Shaping a nanobody against a YbaB/EbfC family protein

The target is a YbaB/EbfC family nucleoid-associated protein from Stackebrandtia: MDQQESTEAARARFAAKLREVEDDLAMLRGARERMVAAGVVAQRQLDETTGTLISRTSEDGTATVVCNGLGKVQRVTLDETVYNKLGEQEVCDAVKQARQLARETARRHHATSGSGHAARR

The starting nanobody is: QVQLVESGGGLVQAGGSLRLSCGASGTTISGYYLGWYRQASGKQRELVASIQPDGTPNYADSVKGRFTISRDNAKNTVYLQMNSLKPEDTAVYYCKAINQEYYNTRPYWGQGTQVTVSS

Structure prediction before any mutation:
């Protein structure tokens, strides 16, 4: 009769399922480890980008804007020694120009620095 | 500390040429915005030409085509080549430098050099 085969077959199916579960857990652990490692690399790149400071001065020398690698303005400085009598619009235009120059520089810096990071070993 | 020294000024006849030099000490100018400014008697100081750290120049409309700004980072010097000079170019010419690094954006000025253009 097949009862002994049937019992042995049930045990084999259970053992196969257990191995399948163990294999799935190992695969999920590996995937989680890879995602954590990728997150560490991404956070390091973000920290490097936001920690990088870039400044640019307007062509007329009136305004200097400091931004980070994402282009977020951190400081604006005006040189009042030469341009104290500039109108409000002229000062505003200088700040906008300096900001645009700083952001353009940050974009180029980000494009060159954001690739090629090797995984740490 | 940082010092800028202009040279090359003098008396020249209209239509002539001069080359101004601004030598820097106490720093390396490669990361600086550099500019030439001038001040005629009784007038405000005005931009003549500027050059960014990447070498991109800018000129006042009154000097475009006649003046050329350049930088030589190896000699730590910025130049202003002035051609086709006119009497209205008569002024004291000043060199300006602004560090393009975050923590030091203080502008530095030279002492000036006189340029006089006679008709």
């Amino acid at each position: 009769m097949d009862q002994q085969e049937s019992t042995e077959a049930a045990r084999a199916r259970f053992a196969a399922k257990l191995r399948e579960v163990e294999d799935d857990l190992a695969m999920l652990r590996g995937a989680r480890e890879r995602m954590v490692a990728a997150g560490v690399v991404a956070q390091r790149q973000l920290d490097e980008t936001t920690g990088t400071l870039i400044s640019r001065t307007s062509e007329d020398g009136t305004a200097t804007v400091v931004c980070n690698g994402l282009g977020k303005v951190q400081r604006v400085t005006l040189d009042e020694t030469v341009y104290n009598k500039l109108g409000e619009q002229e000062v505003c235009d200088a700040v906008k120009q300096a900001r645009q120059l700083a952001r353009e520089t940050a974009r180029r810096h980000h494009a060159t620095s954001g690739s090629g990071h090797a995984a740490r070993r | 500390q940082v010092q800028l020294v202009e040279s090359g000024g003098g008396l020249v006849q209209a239509g002539g040429s001069l080359r101004l030099s601004c030598g820097a000490s106490g720093t390396t100018i490669s990361g600086y915005y550099l500019g030439w400014y001038r001040q005629a008697s009784g007038k405000q100081r005005e931009l003549v030409a500027s050059i960014q750290p990447d070498g991109t120049p800018n000129y006042a409309d009154s000097v475009k085509g006649r003046f050329t700004i350049s930088r030589d980072n190896a000699k730590n010097t910025v130049y202003l080549q002035m051609n086709s000079l006119k009497p209205e170019d008569t002024a004291v010419y000043y060199c300006k430098a602004i560090n393009q690094e975050y923590y030091n954006t203080r502008p530095y000025w030279g002492q000036g050099t006189q340029v006089t253009v006679s008709s």

The site spans the target's strand residues Leu53 to Thr57, the loop from Ser58 to Gly61, and strand and loop residues beyond, including Thr64, Val66, Arg75 and Asp79. At the start, the nanobody's Tyr33, Tyr37, Ser50 and Gln52 hydrogen-bond to target backbone, its Gln100 lies along the strand, and its Lys96 forms a salt bridge with the target's Asp79. Both chains are numbered sequentially, with no antibody scheme. Every structure and change in binding here is computed, and nothing is measured.

We begin with S50Q, D54K and E101W in the nanobody, and predicted affinity decreases. The candidate has no reliable placement on the target. Ser50 in CDR2 had bonded to the backbone of the target's Glu59, where glutamine may be too long, while the other replaced residues had only grazed the surface.

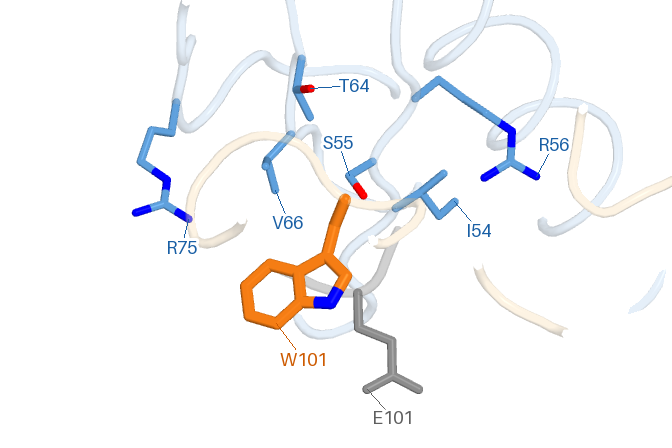
E101W laid onto the earlier pose near the target's Ser55 and Arg56, with the old side chain gray, the new one orange and target residues blue. Each close-up shows one of several predicted models, with close polar atoms joined by dashes; some don't hold up in repeat predictions, and the text doesn't count them.

Next come Y32F and N58F, which make binding more likely, by the model. Position 32 in CDR1 has no lasting contact either way. Phe58 in CDR2 rests against the target's Glu59 as asparagine did, perhaps covering it more broadly, though the contacts don't explain the gain. Both replacements are carried forward.

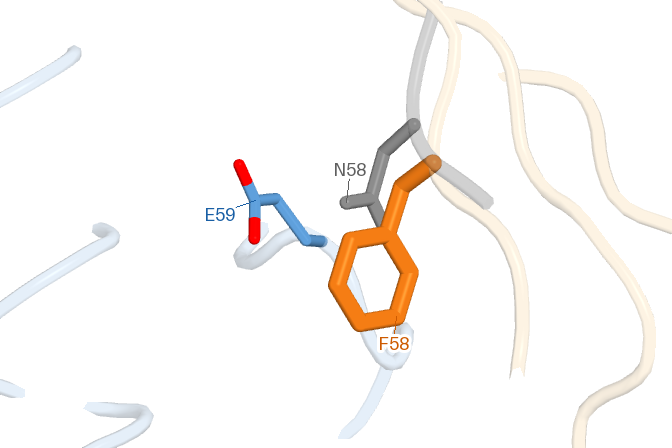
N58F beside the target's Glu59.

With P53I and F58N, predicted affinity falls below that of the best design so far. The nanobody's Ile53 leans on the target's Arg56, and Asn58 bonds to the backbone of Glu59. But the ring at 58 is gone, as is Gln100's bond to the target's Arg56 backbone, so added contacts need not mean a net gain.

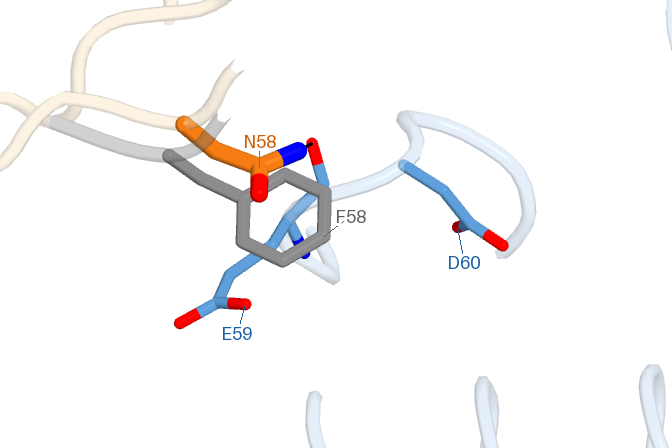
F58N near the target's Glu59 and Asp60.

Y33M, I98A and P107S make a candidate much less likely to bind, by the model. No convincing complex emerges. Methionine lacks the ring and hydroxyl with which Tyr33 held the target's loop, and alanine offers less than CDR3's Ile98 to cover the target's Thr57. Either loss could matter.

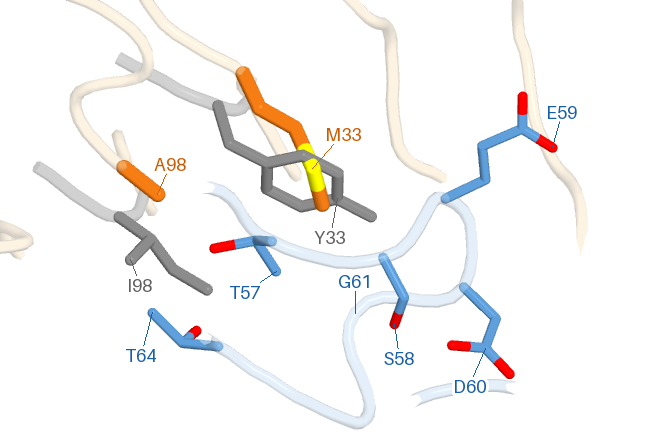
Y33M and I98A with the target's Thr57 to Gly61.

For S50R with N99G, predicted affinity drops sharply. The binding mode becomes uncertain. Arginine might seem suited to the target's acidic loop, but Ser50 bonded to backbone there, and a long side chain may not fit. Glycine could also loosen CDR3.

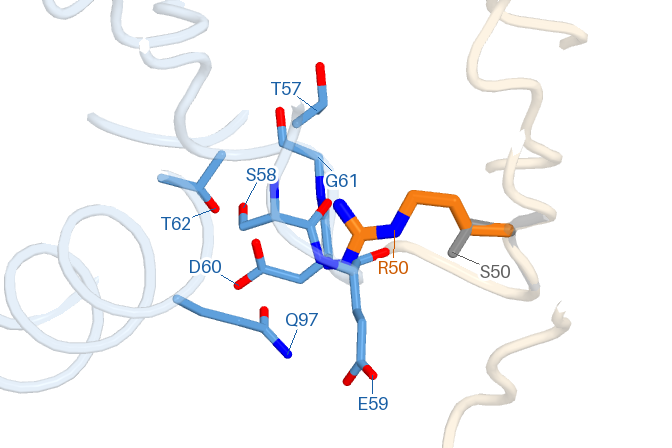
S50R laid onto the earlier pose by the target's Glu59 and Asp60.

Combining P53D, Q100S and Y102I brings a large decrease in predicted affinity. The model cannot settle on a pose. Serine probably cannot reproduce Gln100's hydrogen bonds to the target's Thr57, and isoleucine removes the ring that Tyr102 laid over the target's Leu53 and Val66.

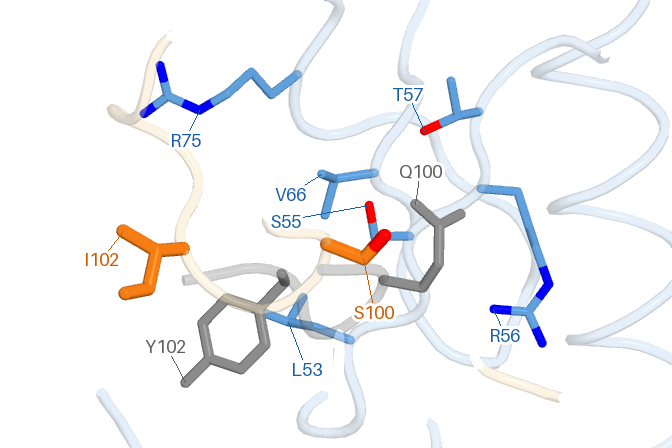
Q100S and Y102I with the target's Leu53, Thr57 and Val66.

The candidate carrying Y33F, F58Y and Q100E is far less likely to bind, by the model. Its position on the target is unresolved. Phenylalanine drops Tyr33's hydroxyl, and glutamate, unlike Gln100, has no side-chain donor to offer the target's backbone.

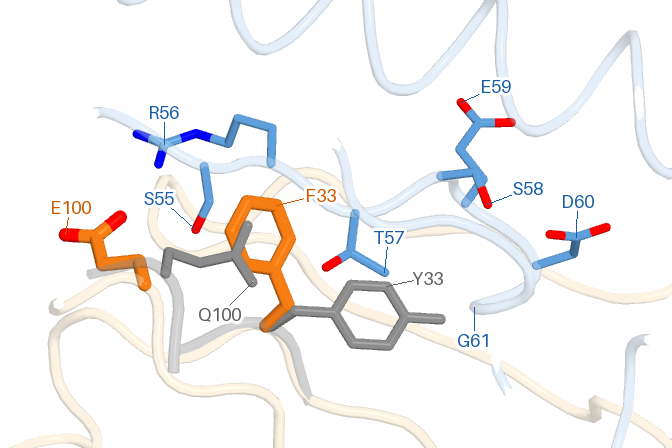
Q100E and Y33F laid onto the earlier pose along the target's Ser55 to Gly61.

F58Y paired with I98L also lowers predicted affinity steeply. These are modest changes, yet no dependable pose remains. Leucine branches differently from Ile98 and may sit poorly on the target's Thr57, although the new hydroxyl at 58 could contribute.

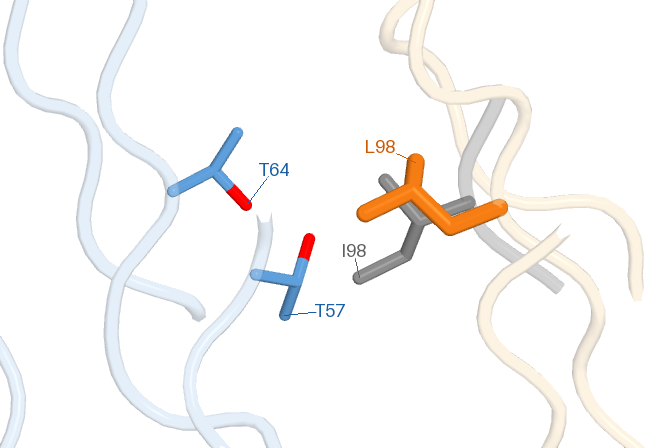
I98L by the target's Thr57 and Thr64.

Now take F58N, Y102I and T105D, for which predicted affinity decreases greatly. The model finds no clear fit. The nanobody loses rings that touched the target's Glu59, Leu53 and Val66, and gains a charge where Thr105 met the target's Thr64. Their effects cannot be separated.

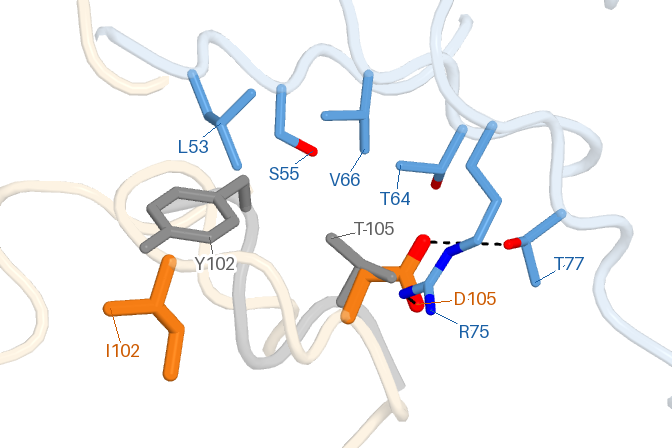
T105D and Y102I with the target's Leu53, Thr64 and Val66.

Y33F and F58Y together reduce predicted affinity. Tyr58 still meets the target's Glu59. Phe33 stays against the target's Thr57 and Gly61 but loses tyrosine's backbone hydrogen bonds, a likely cost. This pair keeps a pose, whereas adding Q100E erased it and fared much worse, which argues for the nanobody's Gln100.

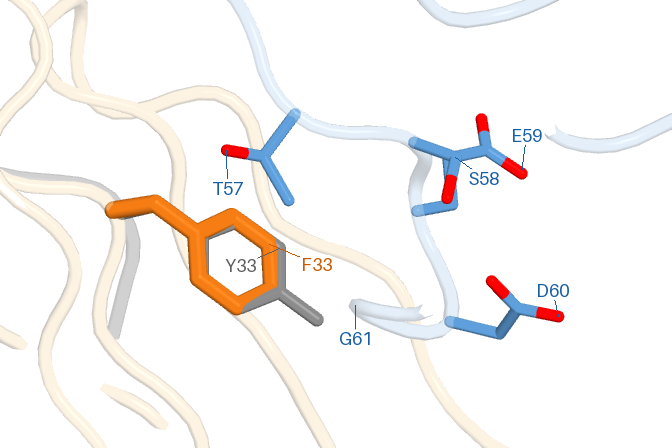
Y33F with the target's Thr57 to Gly61.

With Y33W and N104D, predicted affinity increases. Trp33 covers the target's Thr57 and Gly61, and trades tyrosine's bonds to the Glu59 and Gly61 backbone for one to Ser58. A ring bearing a donor seems to suit this loop. Asp104 makes no lasting contact, but its share is unknown. This becomes the best design so far.

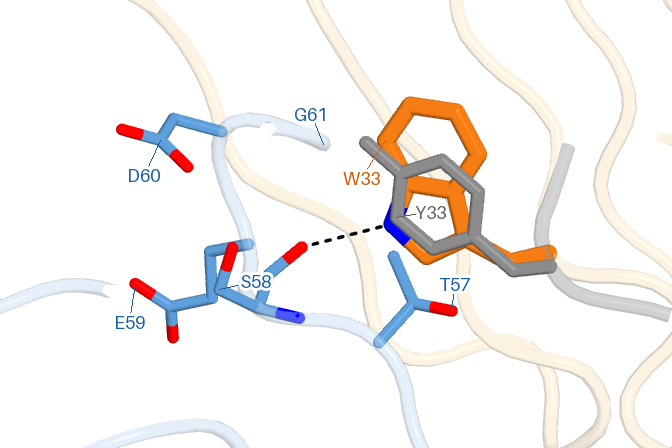
Y33W against the target's Thr57, Ser58 and Gly61.

W33R and Q100Y leave the nanobody much less likely to bind, by the model. No trustworthy arrangement appears. Arginine has donors but lacks Trp33's broad ring, and tyrosine removes the amide that Gln100 presented to the target's Thr57.

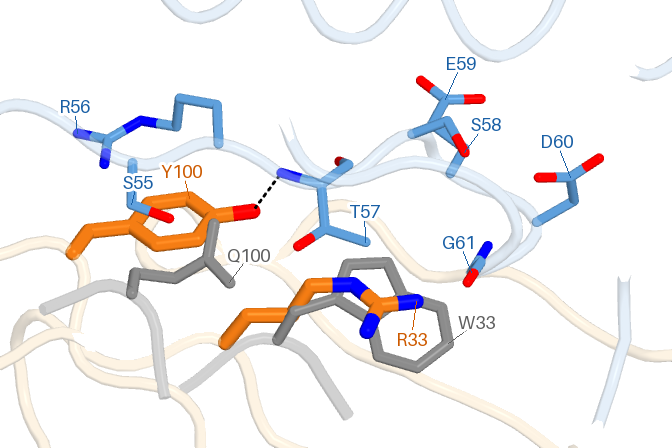
W33R and Q100Y along the target's Ser55 to Gly61.

Predicted affinity goes down with Y102V and P107G. Val102 only brushes the target's Leu53 and Ser55, losing tyrosine's hold on Val66, and Gly107 gives up proline's contact with the target's Asp79. The nanobody's Tyr103 takes over the bond to the target's Arg75, but the hydrophobic patch seems less well covered.

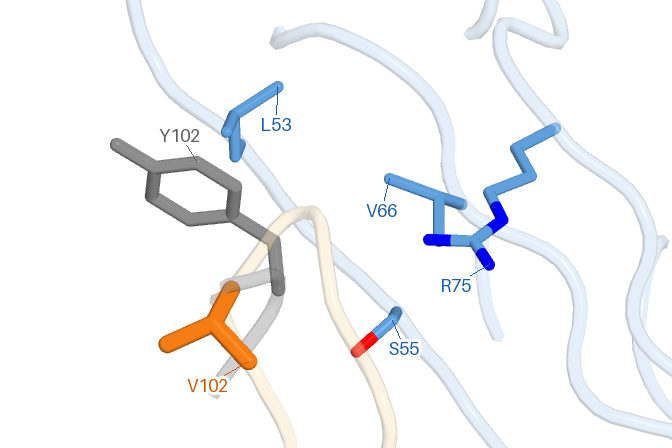
Y102V near the target's Leu53 and Val66.

F58D, I98R and Y103L produce a steep fall in predicted affinity. The candidate cannot be placed with confidence. Aspartate may repel the target's Glu59, and arginine puts a bulky charge where Ile98 met the target's Thr57.

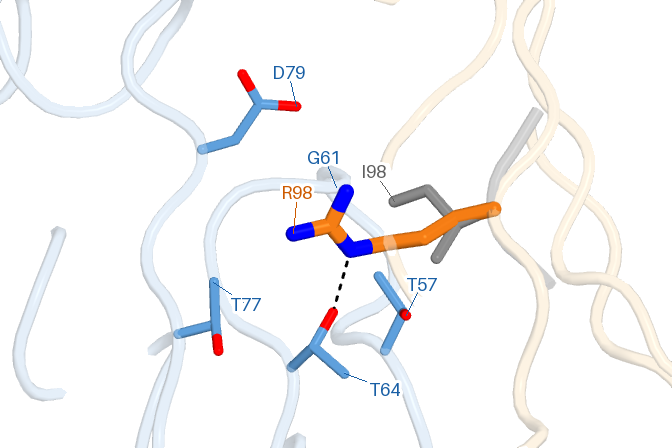
I98R near the target's Thr57, Thr64 and Asp79.

A candidate with F58L, I98Y and Q100R is likewise far less likely to bind, by the model. Its pose is in doubt. Tyrosine may crowd the space Ile98 filled, and arginine replaces Gln100 right beside the target's own positive Arg56.

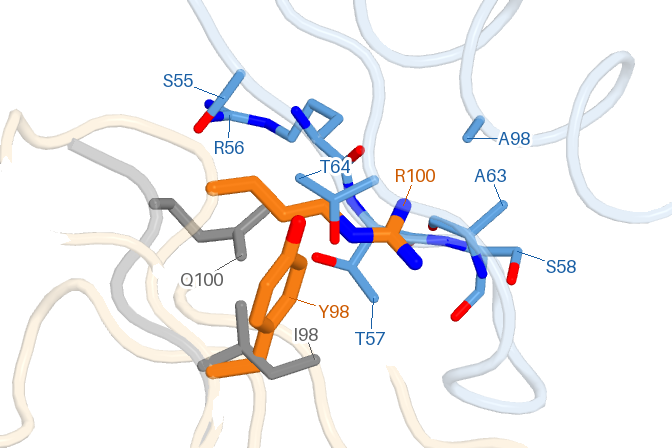
Q100R and I98Y laid onto the earlier pose by the target's Arg56 and Thr57.

For Y102F and T105S, predicted affinity decreases. Ser105 still touches the target's Thr64, but Phe102 merely grazes Ser55, losing the contacts with Leu53, Val66 and Arg75. Gln100's backbone bond to the target's Ser55 also goes. Keeping a ring at 102 evidently does not guarantee that it stays seated.

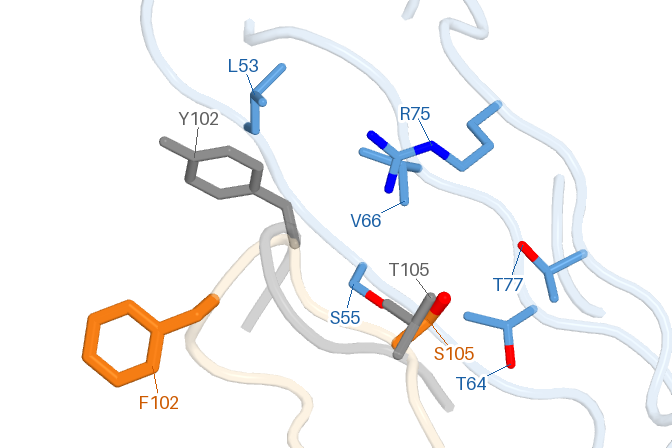
T105S and Y102F with the target's Leu53, Thr64 and Val66.

Q52L, Y102W and P107E cut predicted affinity severely. No well-defined complex results. Leucine cannot make Gln52's hydrogen bond to the target's Thr57 backbone, glutamate brings a like charge toward the target's Asp79, and tryptophan may not fit where Tyr102 did.

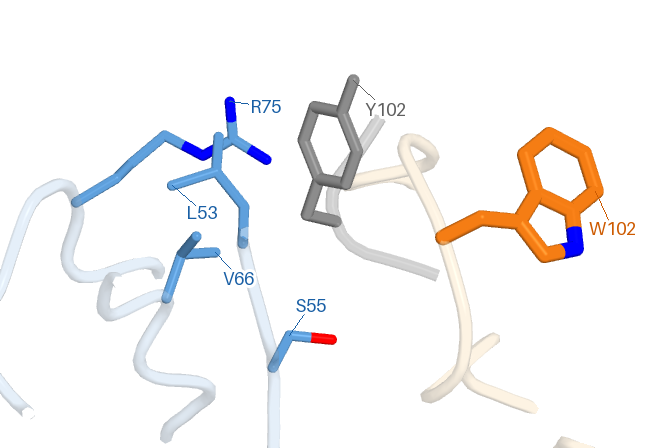
Y102W laid onto the earlier pose near the target's Leu53, Val66 and Arg75.

F58Y with I98H makes binding much less likely, by the model. The pose is again uncertain. Tyr58 kept its contact in an earlier candidate, so suspicion falls on histidine, a polar ring replacing Ile98 against the target's Thr57.

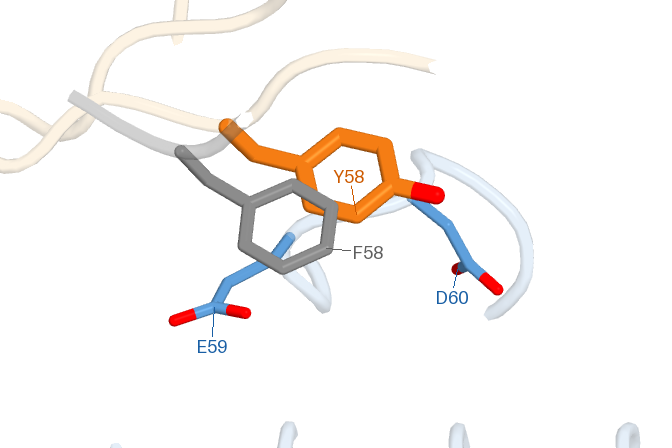
F58Y by the target's Glu59 and Asp60.

With E101N, Y102R and Y103W, predicted affinity rises. Where glutamate hardly reached the target, Asn101 lies against its Ile54 and hydrogen-bonds to Ser55 and Arg56, while Gln100 releases Ser55. Arg102 keeps only glancing contact. Trp103 takes over the target's Leu53 and Val66, extends to Gln74 and Arg75, and bonds to Arg75 through its own backbone. The nanobody's Thr105 also gains a bond to the target's Thr77. The aromatic role seems to move along by one residue, and all three replacements are kept.

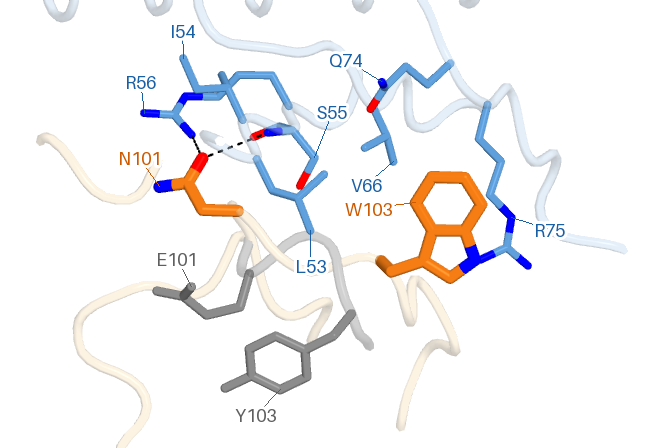
E101N and Y103W with the target's Leu53 to Arg56, Val66, Gln74 and Arg75.

That candidate is the best overall, carrying Y32F, Y33W, N58F, E101N, Y102R, Y103W and N104D. Its predicted affinity is far above the starting nanobody's, though the modelled interface is only moderately certain.

Its sequence is: QVQLVESGGGLVQAGGSLRLSCGASGTTISGFWLGWYRQASGKQRELVASIQPDGTPFYADSVKGRFTISRDNAKNTVYLQMNSLKPEDTAVYYCKAINQNRWDTRPYWGQGTQVTVSS

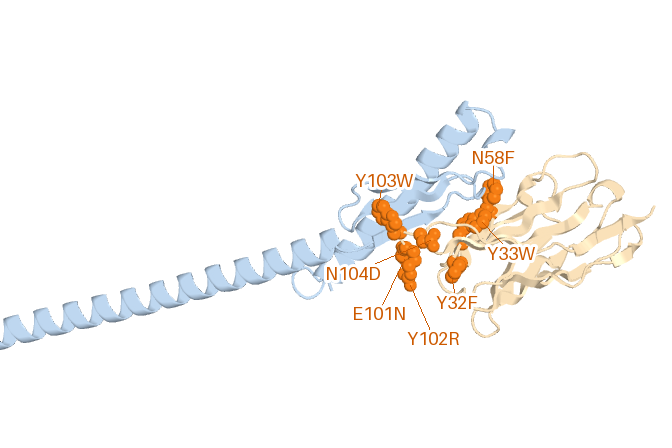
The whole final complex, with the target pale blue, the nanobody pale orange and side chains that differ from the start as orange spheres.

So what does this target want? The predictions favor hydrogen bonds to its exposed backbone, with aromatic cover alongside. At the target's loop, they favor a ring with a donor at nanobody position 33, small Ser50 and, more tentatively, Phe58. Along the strand, they favor neutral amides at nanobody positions 52, 100 and 101, with Ile98 retained. The target's Leu53 and Val66 appear to want a well-seated ring from CDR3, here Trp103, with Thr105 nearby. The nanobody's Tyr37 bond to the Asp60 backbone and its Lys96 salt bridge to Asp79 persist, though neither residue is ever varied.

The predictions discourage long side chains at nanobody position 50, losing the ring or donor at 33, replacing Ile98 or Gln100, and leaving the hydrophobic patch bare. Because replacements always come in groups, most of these preferences remain inferences.